Designing a small binder for an acidic patch of loops

How can a helical protein grip a surface made mostly of loops, where carboxylates lie among aromatic rings? Charged and polar groups must give up water to meet a partner, so a contact does not always repay its cost. Our target, an orphan protein from Gammaproteobacteria or possibly one domain of it, poses this problem to a 78-residue minibinder.

Target sequence: MELYKQEFGQNFDLGFDFKDHPYLIDKSWHNDQCPSFYFKVGEQYYVLWVDYADVEQREEDTPRYVIVEAINEGTSELPEVYAGGGKIVFECEGYTDLKLFLACSQQSHVTH

Starting binder: VSEEAREELAELMLGGADPGEPEEMRELRRAFAEAVLREDFARAYRVFDRIPADREFRRRNRGQGQRVQDLLDRLAAQ

Predicted complex (target, then binder):
């Protein structure tokens, strides 16, 4: 069973199929407000926070999807990626905008 | 366990407090830092279980609880 479901419940709805984004690494932890995933673009790490679809279940006033800058305090082989204090680089409510942002981030790495 | 690593973890927990934080949370932070500095990791874990479960802590310290958990695990394993 996926980590975010272990930590937040088997019925947690990301709003997308996690398998469509294999570069996202699940780092969800039950004492955070919602599931979290990290990914890398070039040398920079990011964390994607995925909040509840229902606004009333959210602890934050931010949109459902929030991407922040993160730091890997481990190695490339054993990452320890933390988002605390990172700047928000993207936020959106719907998967359509999230999908476009993620696709662009992965394509820009390839072009350079 | 190096004294520098224990001091760093204790300072991380104490340095996050602000005037608006409830007294109960301030007491938990202090108890955690004291337990870490004394290498009383059983007590440190018991105290910490209550800290990131608090919504105000999560709002104020978004994404930092897991870092503290991982640091504590590393220190306690030595």
């Amino acid at each position: 069973m996926e980590l975010y479901k272990q930590e937040f419940g088997q019925n947690f709805d990301l709003g997308f199929d996690f398998k469509d984004h294999p570069y996202l690494i699940d780092k969800s932890w039950h004492n955070d407000q919602c599931p979290s995933f990290y990914f890398k673009v070039g040398e920079q790490y990011y964390v994607l926070w995925v909040d509840y679809a229902d606004v009333e279940q959210r602890e934050e006033d931010t949109p459902r999807y929030v991407i922040v800058e993160a730091i890997n305090e481990g190695t490339s082989e054993l990452p320890e990626v933390y988002a605390g204090g990172g700047k928000i680089v993207f936020e959106c409510e719907g998967y359509t905008d999230l999908k476009l942002f993620l696709a662009c981030s992965q394509q820009s790495h390839v072009t350079h | 366990v190096s004294e520098e690593a224990r001091e760093e973890l204790a300072e991380l927990m104490l340095g996050g407090a602000d005037p608006g934080e409830p007294e109960e949370m301030r007491e938990l932070r202090r108890a955690f830092a004291e337990a870490v500095l004394r290498e009383d990791f059983a007590r440190a874990y018991r105290v910490f279980d209550r800290i990131p479960a608090d919504r105000e802590f999560r709002r104020r310290n978004r994404g930092q609880g897991q870092r503290v958990q991982d640091l504590l695990d590393r220190l306690a394993a030595q």

All structures and changes in binding here come from computation, not experiment. Each step edits the current lead, at first the starting binder, and is judged against it.

We begin with P52A, in the binder's third helix, where proline rests against the target's W29 and N31. Once the edit is introduced, the predicted interaction strengthens, and this becomes the current lead. Alanine keeps only the N31 contact, so extra packing does not explain the gain. Proline lacks a backbone NH, and the helix may simply sit better without it.

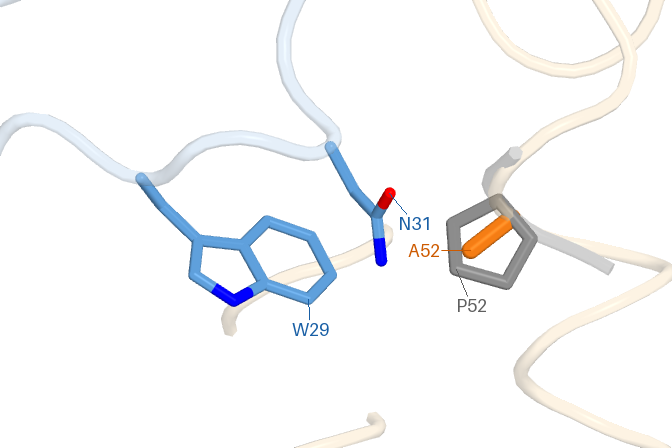
P52A beside the target's W29 and N31, with the old side chain gray, the new one orange and target residues blue. In every panel, a dashed line is a polar contact in that particular model; the text counts only contacts that most of the models share.

Q66E alters a fifth-helix glutamine that hydrogen-bonds to the target's K27, backbone included, and lies against W29. The predicted call is worse. Glutamate forms a salt bridge with K27, but loses the backbone bond and comes close to the target's D32. Repulsion and the loss of a hydrogen-bond donor probably outweigh the new ion pair.

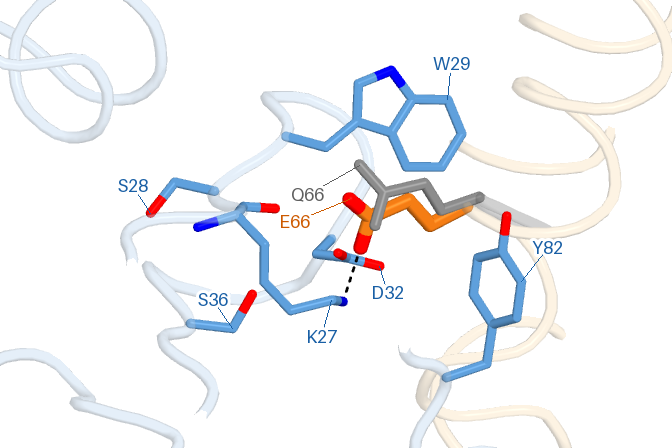
Q66E with the target's K27, W29, D32 and Y82.

Next door, R67K replaces an arginine that leans on the target's Y82 and forms a salt bridge with E73. The computed effect on binding is about nil, and the lead stands. Lysine makes the same contacts, suggesting that either long, positive side chain can serve.

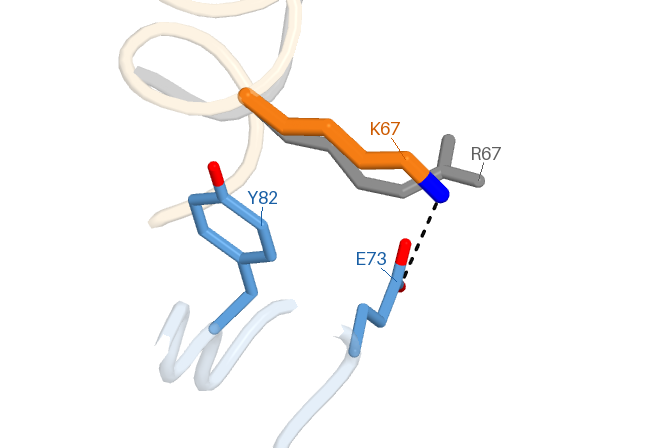
R67K with the target's E73 and Y82.

R58W+R67S changes that arginine along with one in the fourth helix, R58, which touches the target's D32, hydrogen-bonds to Q33 and pairs with E59. Were the binder to take on both edits, the expected result would be a large loss of binding. The model finds no reliable placement for the variant, so there are no new contacts to read. Two positive charges vanish and a bulky ring arrives, and this step cannot apportion the blame.

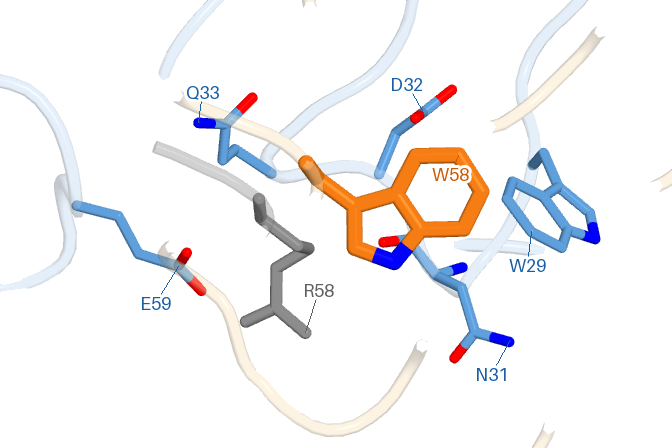
R58W, with the variant laid onto the earlier design's pose, near the target's D32, Q33 and E59.

L71R concerns a fifth-helix leucine with no lasting contact to the target. With this edit the predicted affinity rises, and the variant becomes the current lead. Arginine reaches the target's E73, giving that carboxylate a second partner alongside the binder's R67, while the binder's Q66 and D70 settle against Y82. The added salt bridge is the likely source of the gain.

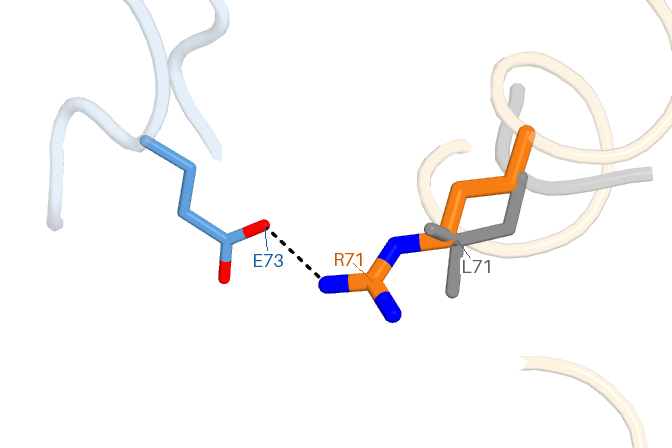
L71R with the target's E73.

Q69H+D70N edits two neighbors on the same helix: Q69 lies on the target's W29, and D70 both hydrogen-bonds to Y82 and presses against it. The pair is predicted to be a regression from the current lead. Histidine still meets W29 and asparagine keeps the hydrogen bond, but Y82 loses its packing with binder positions 66 and 70. A looser fit around the tyrosine may be the cost, though either edit could cause it.

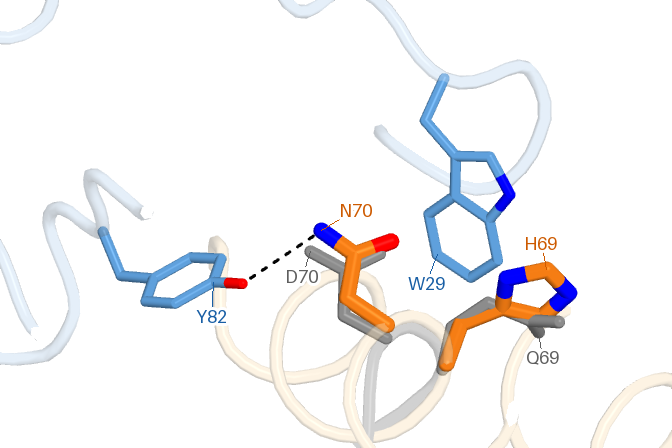
Q69H+D70N with the target's W29 and Y82.

Q66W+Q69V replaces both glutamines that flank the target's W29, of which Q66 also bonds to K27 and touches Y82. Once these edits are in, the modelled interaction weakens sharply. Both new residues contact W29, and tryptophan retains the bond to the K27 backbone but not the other one. Elsewhere the binder's D49 gains hydrogen bonds to the target's H30 and N31, while its R62 loses one to Q33 and its R67 no longer lies against E73. The more hydrophobic pair seems to shift the binder into a poorer fit.

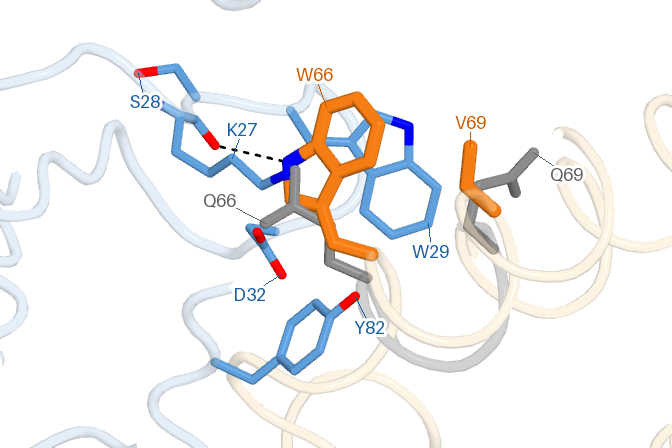
Q66W+Q69V with the target's K27, W29 and Y82.

G63L+R67N combines an edit to a loop glycine, which only grazes the target's D32, W49 and G84, with removal of the arginine that engages E73 and Y82. The computed verdict is much worse, and no dependable binding geometry emerges. Leucine may crowd the turn or forbid a backbone shape open to glycine, and asparagine cannot form a salt bridge. Either could be responsible.

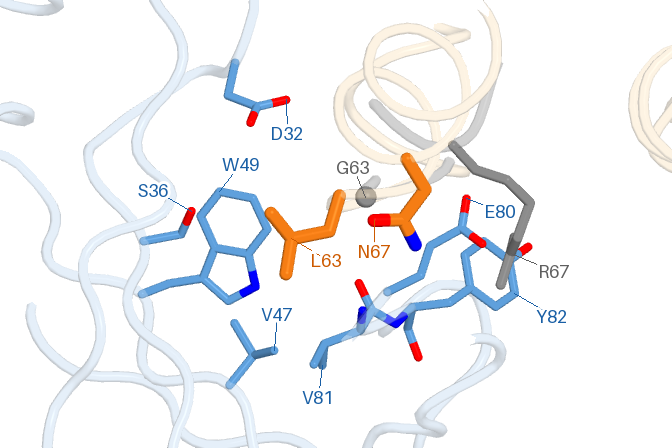
G63L+R67N with the target's D32, W49, E80 and Y82.

In R67E+Q69M, the binder's R67, partner to the target's E73 and Y82, changes together with Q69, which rests on W29. The predicted effect is strongly unfavorable. Methionine keeps the W29 contact and glutamate still touches Y82, but it now puts a negative charge beside E73. Turning attraction into repulsion is the plausible cause, although methionine's share is not isolated.

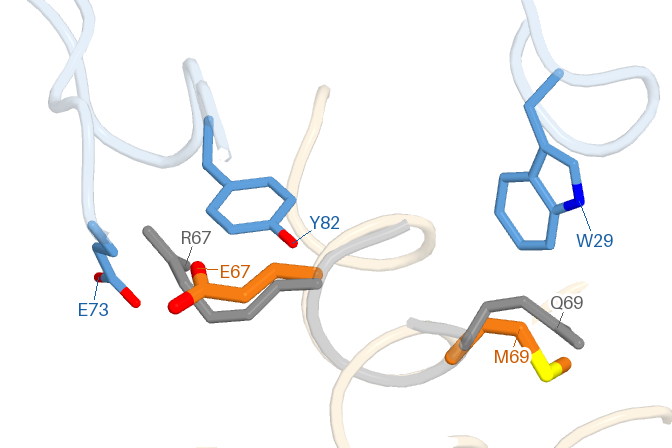
R67E+Q69M with the target's W29, E73 and Y82.

E8A lies in the first helix, at a glutamate with no persistent target contact. Were the binder to adopt it, binding would be expected to weaken. Alanine makes no contact either, yet the modelled interface shifts: the binder's R71 loses its salt bridge to the target's E73, and its R62 loses the bond to Q33. Local contacts do not explain this, and an indirect effect on the helical bundle is only a guess.

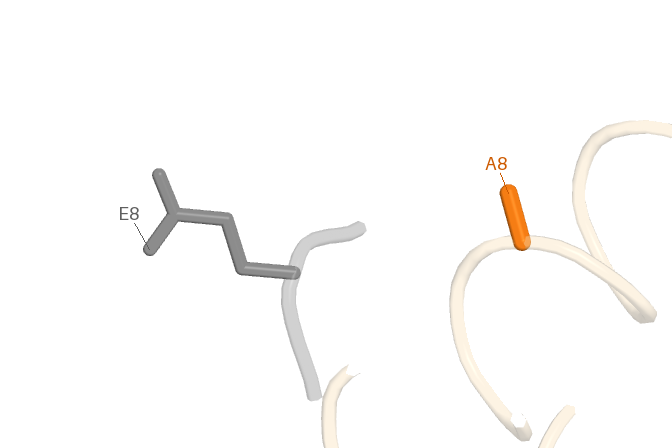
E8A, with the old binder laid onto the new pose and no target residue near enough to draw.

R62H edits the loop before the binder's fifth helix, where arginine hydrogen-bonds to the target's Q33 and lies against W49. With this change the computed affinity falls. Histidine merely brushes the target's A83, G84 and G85. It is shorter and mostly uncharged, so it probably cannot match arginine's reach or its attraction to an aromatic face.

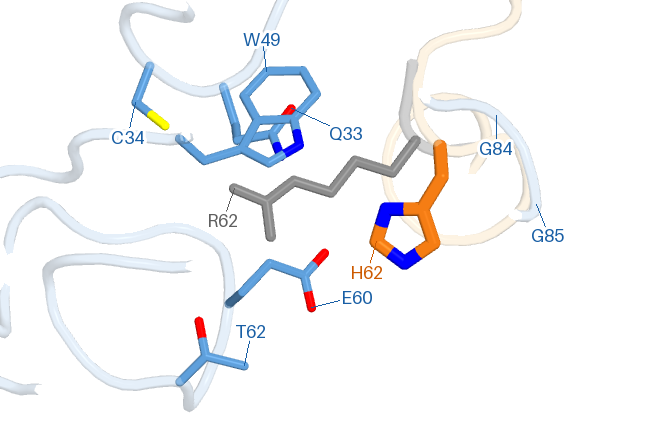
R62H with the target's Q33, W49, G84 and G85.

R67A changes, by itself, the arginine that contacts the target's E73 and Y82. The prediction is a large step back from the current lead. Alanine still touches Y82 but cannot reach E73, and the binder's R71 evidently does not compensate. Since lysine is tolerated and every variant lacking a positive charge here fares far worse, this salt bridge appears central.

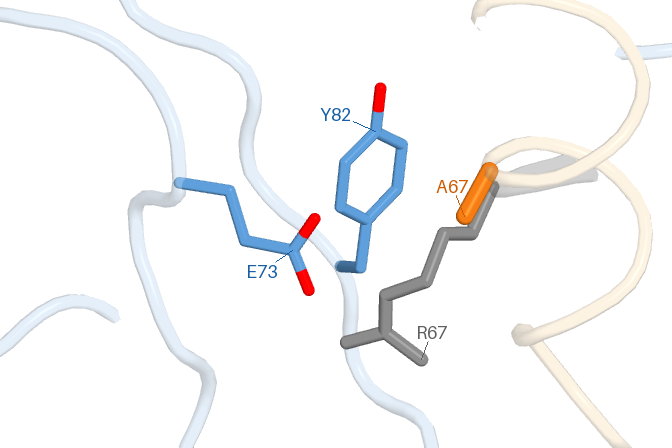
R67A with the target's E73 and Y82.

R58D acts on the arginine that lies against the target's D32 and Q33 and pairs with E59. Once it is introduced, the predicted interaction becomes far weaker. Aspartate sits close to both D32 and E59, and the binder's R55 and Q64 lose their packing on E59 and G84, respectively. The edit both removes a salt bridge and adds repulsion, and placing an acid between two acids is likely to be especially costly.

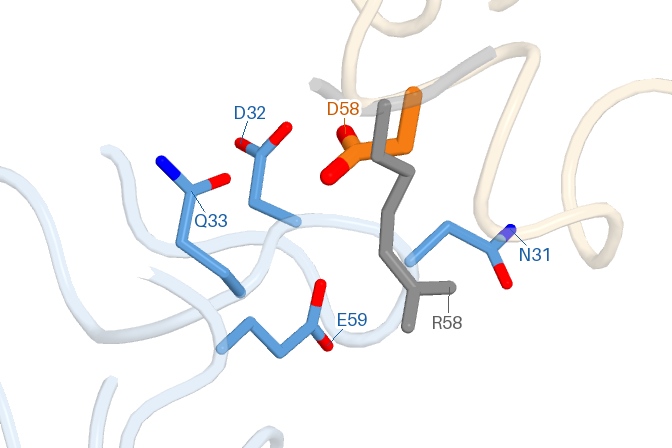
R58D with the target's D32, Q33 and E59.

A52N revisits the binder's alanine beside the target's N31. The predicted call is no real difference, so alanine stays. Asparagine touches N31 as well, without adding a hydrogen bond. The position seems to accept either residue, which fits the idea that the earlier gain came from removing proline.

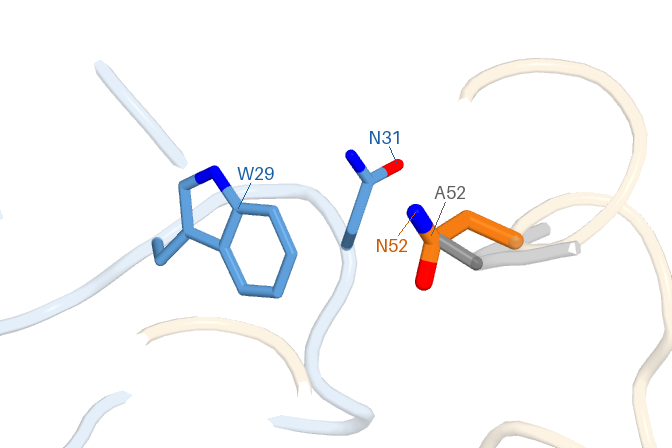
A52N with the target's W29 and N31.

D70S shortens the aspartate that hydrogen-bonds to the target's Y82 and sits against it. The modelled effect on binding is unfavorable. Serine keeps no stable contact, and the binder's R62 loses its bond to Q33. Serine is probably too short to reach the tyrosine. Notice that an acid can be useful on this target when it faces a hydrogen-bond donor.

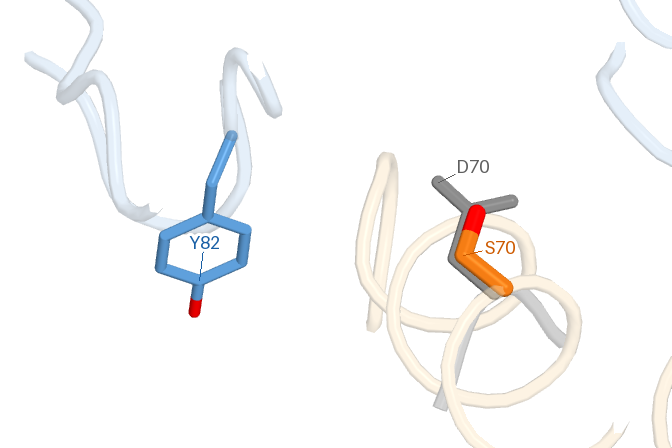
D70S with the target's Y82.

R59Y replaces a fourth-helix arginine that only skims the target's Q33 and E60. If the binder took this edit, we would expect it to lose affinity. Tyrosine does lie against E60, and the binder's R55 gains a bond to the backbone of the target's E59, so the contacts alone do not explain the decline. Perhaps arginine attracts this acidic loop even without a close pairing.

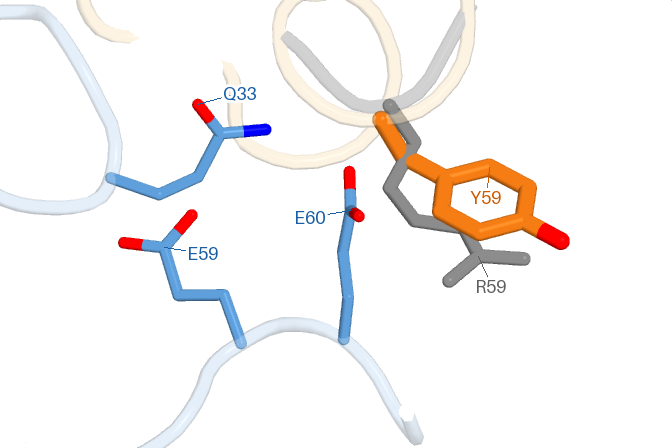
R59Y with the target's Q33, E59 and E60.

R55K, on the same helix, swaps an arginine that touches the target's E59 and forms a salt bridge with it. The predicted affinity holds about steady, and the lead is unchanged. Lysine stays against E59 without the salt bridge, suggesting that a nearby positive charge may be enough.

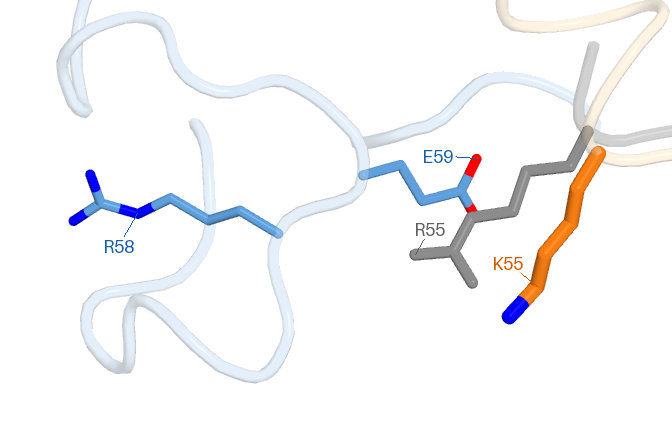
R55K with the target's R58 and E59.

F48W+R58N enlarges a third-helix phenylalanine that rests on the target's W29 and replaces the arginine that meets D32, Q33 and E59. The pair is computed to improve on the current lead and is kept. Tryptophan lies against W29, as the binder's A52 now does too, and its R55 gains a hydrogen bond to the backbone of the target's N31. Asparagine makes only glancing contact with N31, D32 and Q33. The larger ring may cover W29 better, while a neutral amide avoids aspartate's repulsion. Neither edit is tested alone, so neither can claim the gain, but the salt bridge from position 58 is dispensable in this combination.

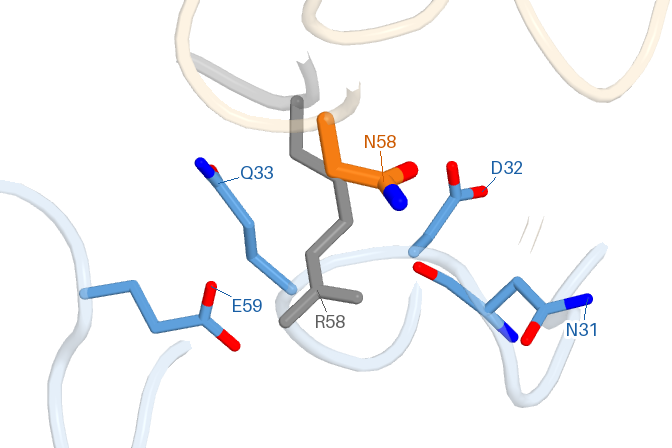
R58N with the target's N31, D32, Q33 and E59.

This last lead is the best design overall, carrying F48W+P52A+R58N+L71R. It is predicted to bind far better than the starting binder, and its interface is modelled with confidence.

Final binder: VSEEAREELAELMLGGADPGEPEEMRELRRAFAEAVLREDFARAYRVWDRIAADREFNRRNRGQGQRVQDRLDRLAAQ

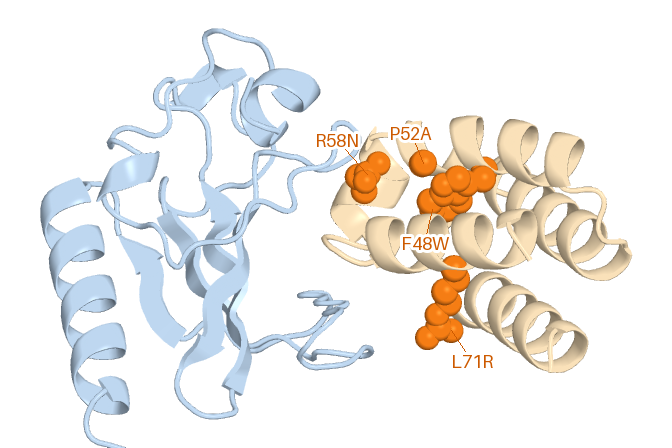
The final complex, with the target pale blue, the binder pale orange and side chains that differ from the start as orange spheres.

What does this target want? The predictions favor long, positive side chains facing its acids: arginine or lysine at binder position 67, backed by R71, for the target's E73, and either residue at 55 near E59. The binder's R74 pairs with E80, though it is never varied. Arginine is also preferred at binder position 59, and at 62, where it spans the target's Q33 and W49.

Around the target's W29 and Y82, the favored arrangement mixes packing with hydrogen bonds. The binder offers an aromatic ring at 48, alanine or asparagine rather than proline at 52, glutamines at 66 and 69, and aspartate at 70 for the tyrosine. Position 58 can be neutral, at least alongside W48.

The predictions argue against acids at binder positions 58, 66 and 67, which lie near target carboxylates, and against shortening 62, 67 or 70. Bulky replacements at 58, 63 and 66 appear only in paired edits that fare badly, so they call for caution, as does changing the binder's distant E8.